Side-chain swaps in a minibinder against a DUF1330 protein

The target was a DUF1330 domain-containing protein from Pseudomonadota. Its site lay where helices met strands, offering nonpolar side chains, charged groups and exposed backbone. All structures and binding changes described here were computational predictions, not experimental observations.

Target sequence: MWIRSAFWTGNIKAGQEAAFRQGIDIEMIPGLQRLAGVRGAKALWPHRYEDKAPEHACIVLVEFDSVEAIEHMLASPERAALRKQALRLIEMFDGALTHIDCEVG

Starting 91-residue minibinder: STYRERYKDLKERYRELVDLVYNHPEVFEEAGFEEEEVEEYYKDLEELGEEIEEYGEKVLDDEGYSVEEKEKKVQELENKLNRHENKLGVG

The two are predicted to dock like this:
């Protein structure tokens, strides 16, 4: 099991919180779930921060069987089709979007 | 970091991004940009460069701005640069 995590480290622009959440939950997550090789996708909405953890607007987890499945997904034309939604979300967000691919222990 | 150190770092990050996209324009194709989006990216990046230069010329040493105002303004520029970088990482 492999998880590709997307970290939206920062804050949603004032007044766009509901639109950002809707774009993630209603559009991006179902779109990710339909991509070939994706075994699951979910959004995590931070509730409580401990140990001075940095603010995150959202964390998105996408599950795969292998690292090769991640690479195939990233190269797919279907992944590119989600790009418009991702760009709209980026415009609602002040921060850095980063990714980490991890093997589940 | 002080707003002065952040401004110096911001200029360096900006130059590195400009060098990347002008020397390696294939990053746009890899990120899924359409041709019109590439032209808009370059235009917006140039405007950001003008804003960064204006900060250094008119804000950085102007005592009419409080330290807090200078920090907020450099943060706004950092946010804009972050967004340019984020757009390349979406693909």
């Amino acid at each position: 099991m492999w998880i590709r995590s997307a970290f939206w480290t920062g804050n949603i622009k004032a007044g766009q919180e509901a639109a950002f959440r809707q774009g993630i939950d209603i559009e991006m997550i179902p779109g990710l779930q339909r991509l070939a090789g994706v075994r699951g996708a979910k959004a995590l909405w931070p509730h409580r921060y401990e140990d001075k953890a940095p603010e995150h607007a959202c964390i998105v987890l996408v599950e795969f069987d292998s690292v090769e499945a991640i690479e195939h997904m990233l190269a797919s034309p279907e992944r590119a089709a989600l790009r418009k939604q991702a760009l709209r979300l980026i415009e609602m967000f002040d921060g850095a979007l980063t990714h980490i691919d991890c093997e589940v222990g | 970091s002080t707003y002065r150190e952040r401004y110096k770092d911001l200029k360096e990050r900006y130059r590195e991004l400009v060098d990347l996209v002008y020397n390696h324009p294939e990053v746009f194709e890899e990120a899924g940009f359409e041709e019109e989006e590439v032209e808009e990216y370059y235009k917006d990046l140039e405007e950001l460069g003008e804003e960064i230069e204006e900060y250094g010329e008119k804000v950085l040493d102007d005592e009419g701005y409080s330290v807090e105002e200078k920090e907020k303004k450099v943060q706004e520029l950092e946010n804009k640069l972050n967004r340019h970088e984020n757009k390349l990482g979406v693909g």

Initially, the binder's fourth helix lay against target L87, I90, E91 and D94 to L97, while binder A31, F33, E37 and V90 gathered around target R83. This design was the first reference, meaning the best so far. Each candidate was made from the reference and compared with it, and only swaps that improved on it were kept.

The first candidate, N82->L, was strongly disfavored by the calculation. Binder N82, in the fourth helix, had rested against target G95. With leucine, the binder could not be placed reliably, so no new contacts were available to explain the loss.

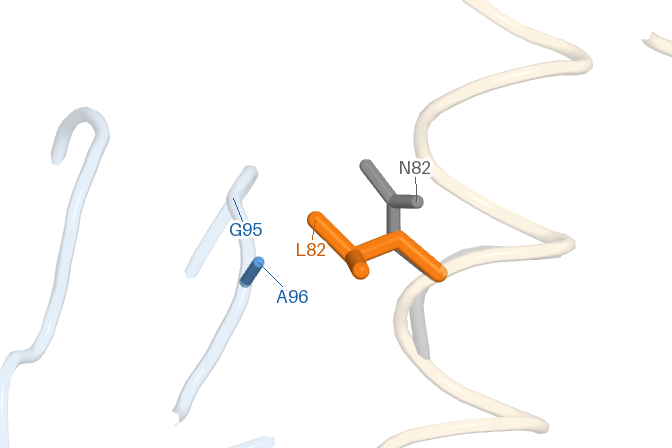
N82->L overlaid on the earlier pose, with the old side chain gray, the new one orange, and target G95 and A96 blue. Only one of the repeated predictions is pictured each time, with dashes for its possible hydrogen bonds; the text goes by what most predictions agree on, which may be fewer bonds.

N82->S/N86->I was expected to be a weaker binder, and its placement was uncertain. Binder N86 had hydrogen-bonded to the backbone of target G95 and L97. An isoleucine side chain cannot do that, although the serine may also have contributed.

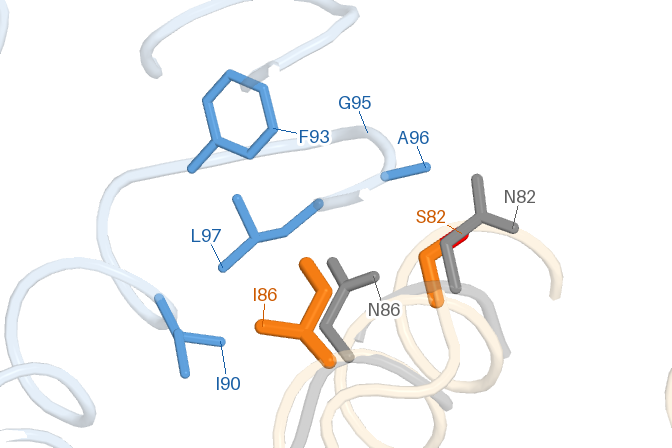
N82->S/N86->I beside target I90, G95, A96 and L97.

The calculation disfavored E37->Q, in the third helix. Binder E37 had formed a salt bridge with target R83, and no dependable complex emerged with glutamine. Because glutamine is similar in size but neutral, the charge probably mattered.

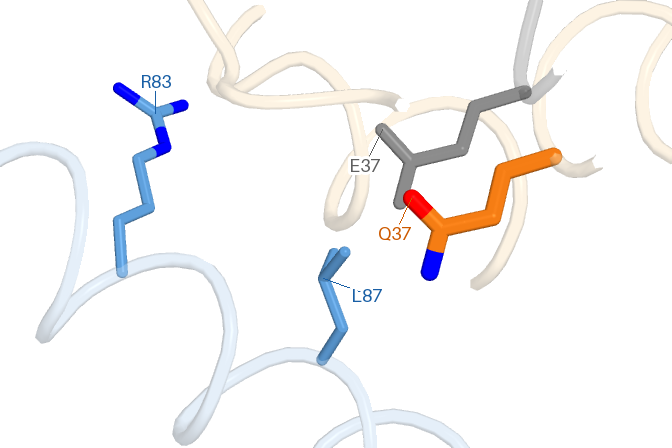
E37->Q with target R83 and L87.

F33->Y/R83->E was also disfavored, with no settled binding geometry. Binder F33, in a loop, had leaned on target R83, while the binder's own R83 had paired with target D94. Reversing that charge near target E91 and D94 may have caused repulsion, but the tyrosine's effect could not be separated.

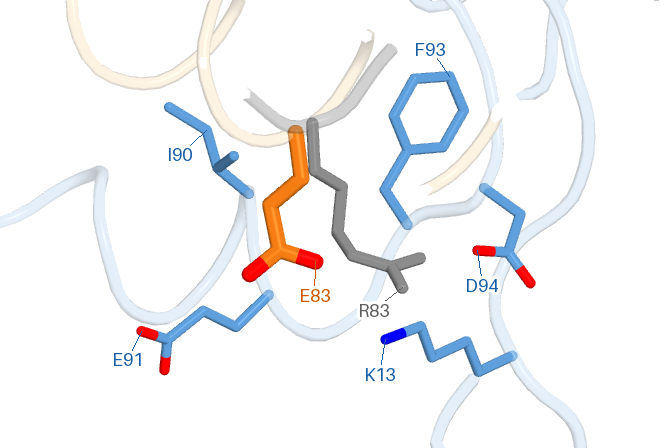
Binder R83->E among target K13, E91 and D94.

E63->D/V90->P left predicted binding about the same and was not kept. Binder position 63 had no lasting target contact either way. In the binder's tail, proline gave up valine's backbone hydrogen bond to target R79 and its packing on target R83 and A86, suggesting that these had contributed little.

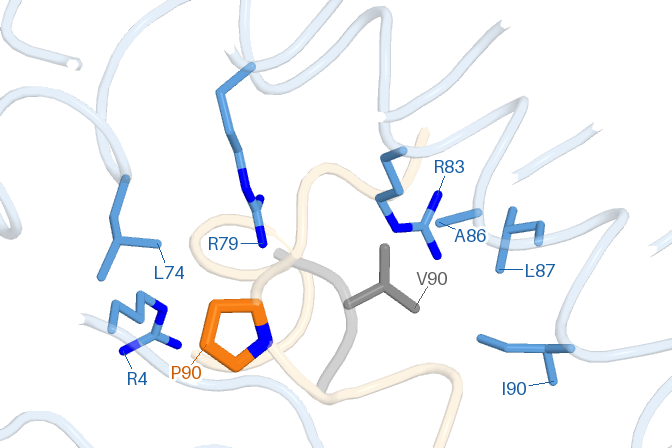
V90->P near target R4, L74, R79, R83 and A86.

N82->S/R83->K was expected to be a much weaker binder and could not be positioned with confidence. Lysine kept the positive charge, but may not have reproduced arginine's contacts with target I90, E91 and D94. The shorter serine beside target G95 could equally have been responsible.

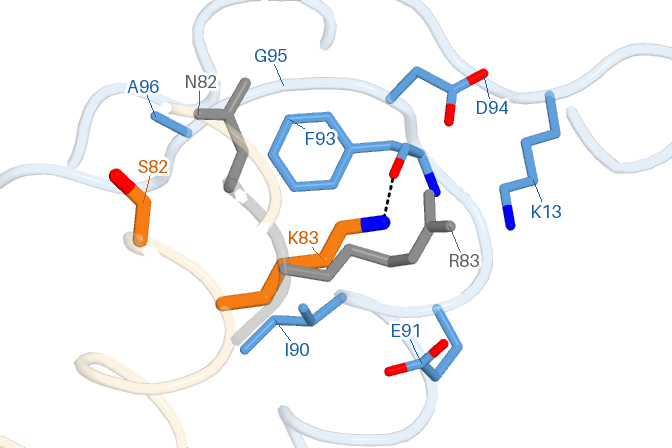
Binder N82->S/R83->K facing target I90, E91, D94 and G95.

G32->E/N82->Y was heavily disfavored and yielded no trustworthy pose. Binder G32, in the loop, had only grazed target R83. A bulky ring may have fitted poorly against target G95, though neither swap was tested alone.

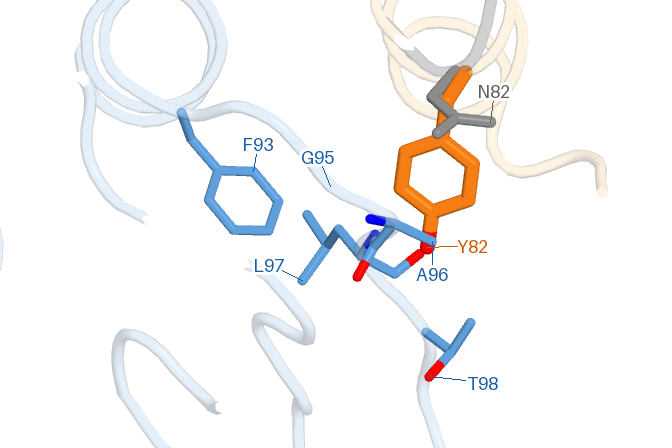
N82->Y overlaid on the earlier pose near target G95, A96 and L97.

Weaker binding was expected for F33->N/E37->D, whose pose remained unresolved. Both original side chains had met target R83, so removing the ring while shortening the acid plausibly loosened the hold on that arginine.

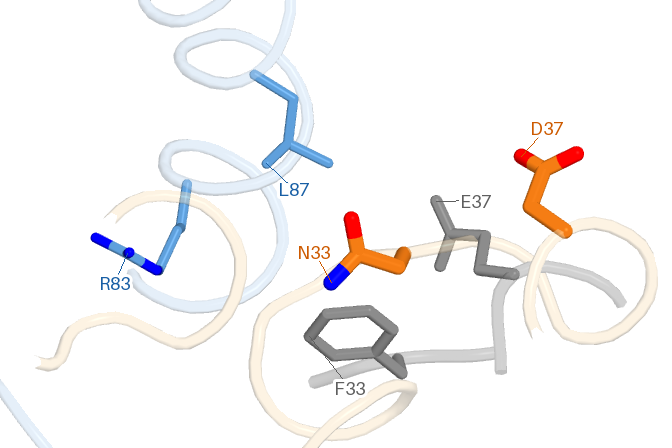
F33->N/E37->D with target R83 and L87.

On its own, F33->R was strongly disfavored, leaving no credible arrangement of the complex. The swap replaced a ring lying against target R83 with a like charge, which probably repelled it.

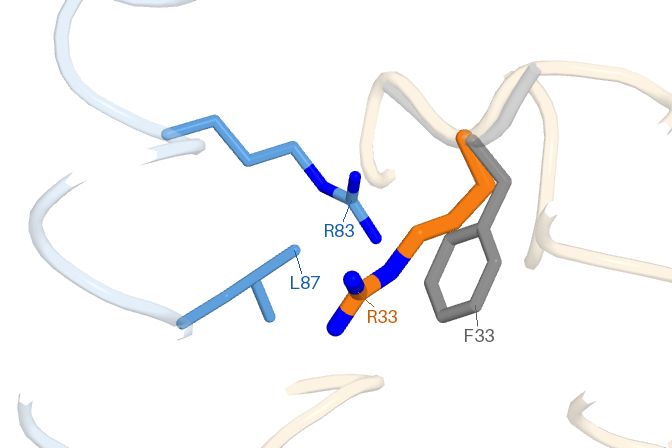
F33->R overlaid on the earlier pose beside target R83 and L87.

G91->V, at the binder's C-terminus, was favored by the calculation and became the reference. Glycine had only brushed target L74 and R79. Valine packed against target R79 and L82 and hydrogen-bonded through its backbone to target R4, so a small nonpolar side chain seemed to anchor the tail. Elsewhere, binder E34 gained a salt bridge with target K84.

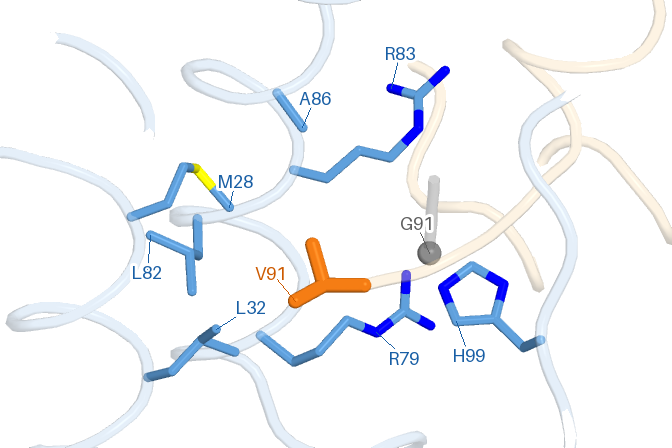
G91->V, with the earlier binder overlaid on the new pose, near target L32, R79, L82 and H99.

The calculation was essentially indifferent to G32->D, and the reference stood. Where glycine had made almost no contact, aspartate formed a salt bridge with target R79 and touched target A80. These additions did not explain the unchanged result, though the loss of a backbone hydrogen bond from binder K87 to target R83 may have offset them.

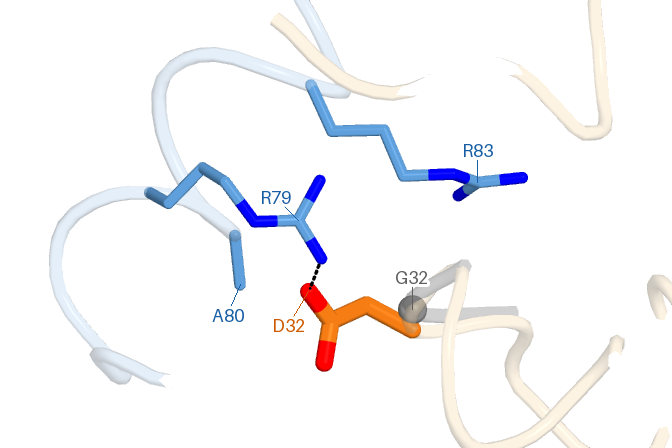
G32->D beside target R79, A80 and R83.

F33->I was expected to be a weaker binder. Both side chains lay against target R83, so the contacts alone gave no reason. A flat aromatic face may have suited arginine's planar charged group better than a branched aliphatic chain did.

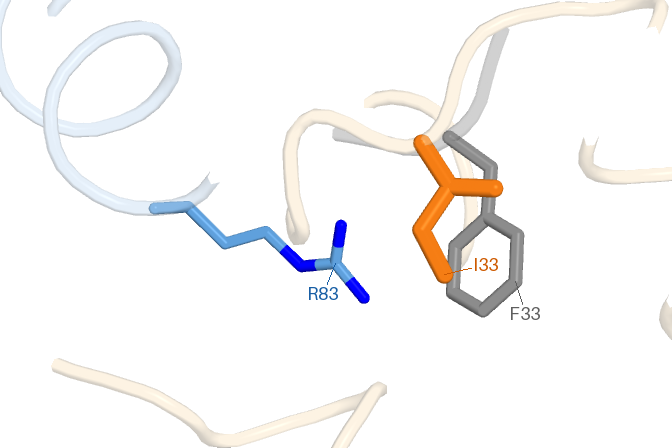
F33->I against target R83.

E37->D/V90->Y was expected to be a stronger binder, and both swaps entered the reference. Aspartate kept the salt bridge to target R83 and also packed against it. Binder V90 had by then only skimmed the target, whereas tyrosine lay against target L82, R83 and A86 and hydrogen-bonded to the backbone of target R79 and A80. The backbone of binder L88 also gained a bond to target R79. Together these gains apparently outweighed losses that included binder A31's hydrogen bond and binder E34's salt bridge.

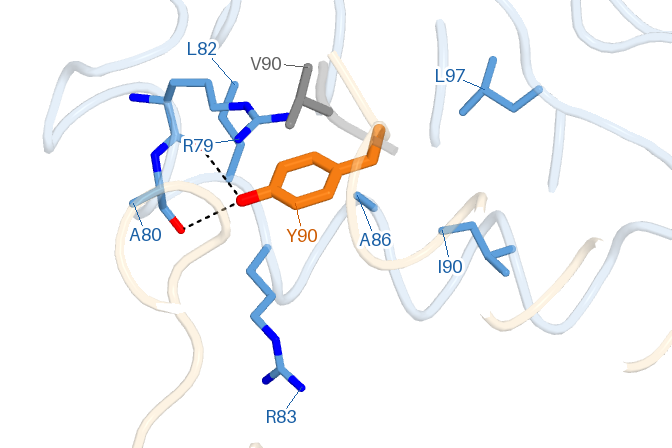
V90->Y among target R79, A80, L82, R83 and A86.

The calculation favored K87->I/G89->N, which became the reference in turn. Lysine had contacted target L87, and isoleucine reached target I90 as well, suiting that nonpolar patch. Binder residue 89 went from glancing contact to hydrogen bonds with target H99 and the backbone of target L97. Binder R83 also switched its salt bridge from target D94 to E91. Either swap, or both, could have supplied the gain.

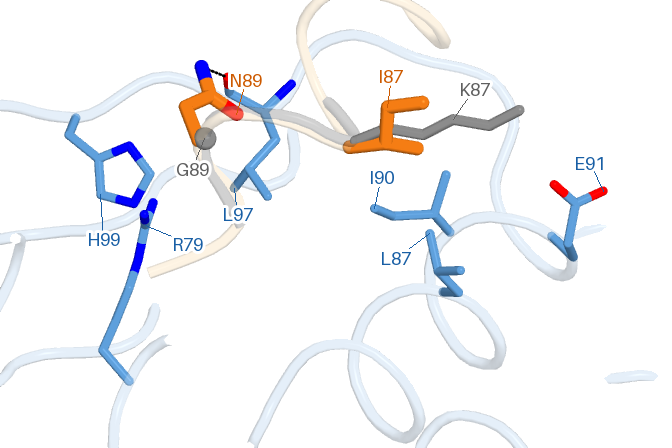
K87->I/G89->N with target L87, I90, L97 and H99.

E30->K/Y90->L was expected to bind much more weakly. Binder E30, in the second helix, had touched target A75 and bonded through its backbone to target R79, which lysine scarcely reached. Leucine found nonpolar partners, including target W8, I90 and L97, but lacked tyrosine's hydrogen bonds, and binder D37 lost its salt bridge. The new packing apparently could not repay the pair's polar losses.

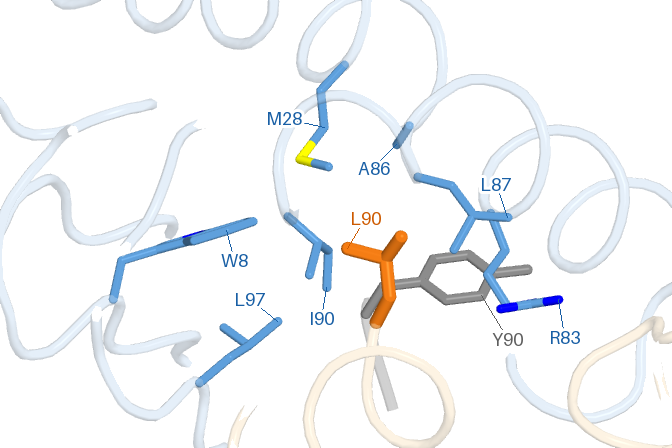
Y90->L among target W8, R83, A86, I90 and L97.

N86->Y was strongly disfavored, and no reliable complex was found. Asparagine's compact amide had bonded to the backbone of target G95 and L97. The large ring probably could neither fit that space nor reproduce those bonds.

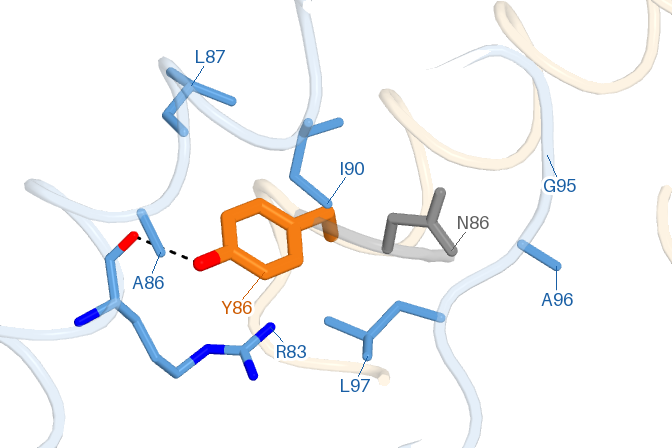
N86->Y beside target I90, G95, A96 and L97.

N89->K/V91->I was disfavored by the calculation. Isoleucine retained valine's contacts and added target M28 and L82, whereas lysine lost the hydrogen bonds to target L97 and H99. That loss seemed the likelier cause, although the swaps were not separated.

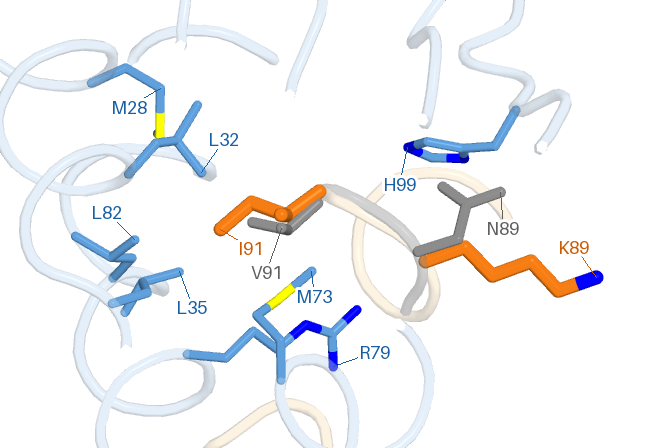
N89->K/V91->I near target M28, L32, R79, L82 and H99.

For E30->Y/N86->L, a much weaker binder was expected. Tyrosine stayed against target A75 but lacked the backbone bond to target R79. Leucine packed against target W8, I90, A96 and L97 without asparagine's hydrogen bonds, and binder N89 also lost its bond to target L97 while bonding differently to target H99. This suggested that nonpolar contact was a poor substitute for pairing with the strand.

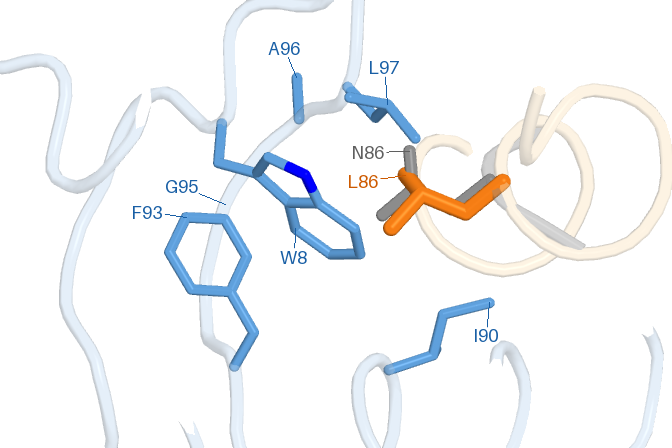
N86->L among target W8, I90, A96 and L97.

The calculation strongly disfavored F33->W/V91->Y. Tryptophan still rested on target R83. Tyrosine reached target A6, W8 and V60 but gave up valine's backbone bonds to target R4 and H99, while binder E30 and L88 lost theirs to target R79. One or both larger rings may have pushed the binder out of register.

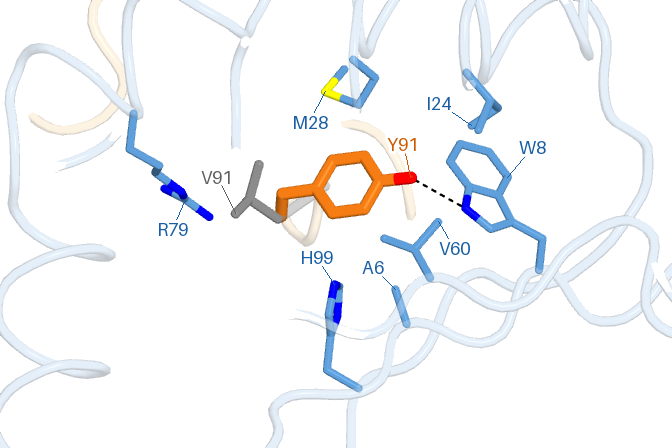
V91->Y among target A6, W8, M28, V60 and R79.

The best design overall carried E37->D/K87->I/G89->N/V90->Y/G91->V. It was expected to be a much stronger binder than the start, and its interface was modelled with confidence.

Final sequence: STYRERYKDLKERYRELVDLVYNHPEVFEEAGFEEEDVEEYYKDLEELGEEIEEYGEKVLDDEGYSVEEKEKKVQELENKLNRHENILNYV

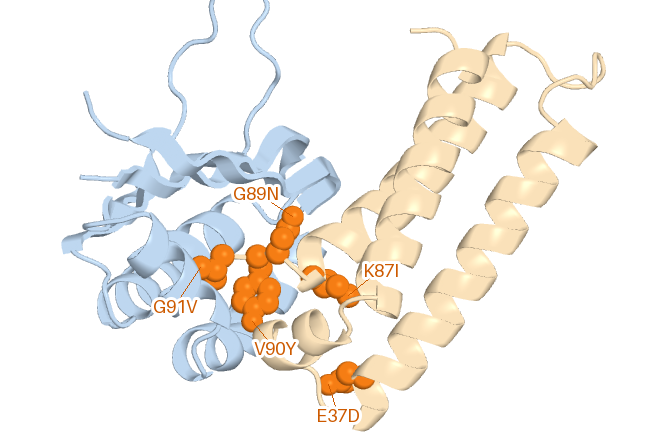
The whole final complex, with the target pale blue, the binder pale orange and the side chains that differ from the start as orange spheres.

Taken together, the predictions favored a binder whose fourth helix and tail carried most of the interface. They favored asparagine at binder positions 82, 86 and 89 along the target strand from G95 to H99, with the latter two hydrogen-bonding to its backbone. The preferred packing came from binder I87 against target L87 and I90, a tyrosine at 90 that could also hydrogen-bond, and a compact valine at 91. Target R83 was best met by binder F33 and an acid at 37, while binder R83 faced the target's acidic E91 and D94.

The swaps to avoid, by these predictions, were those that replaced the three asparagines or F33, or neutralized binder position 37. Changes to binder R83, leucine at 90 and a large ring at 91 were also disfavored, though only in paired swaps. Added nonpolar contact was repeatedly disfavored when it came at the cost of hydrogen bonds.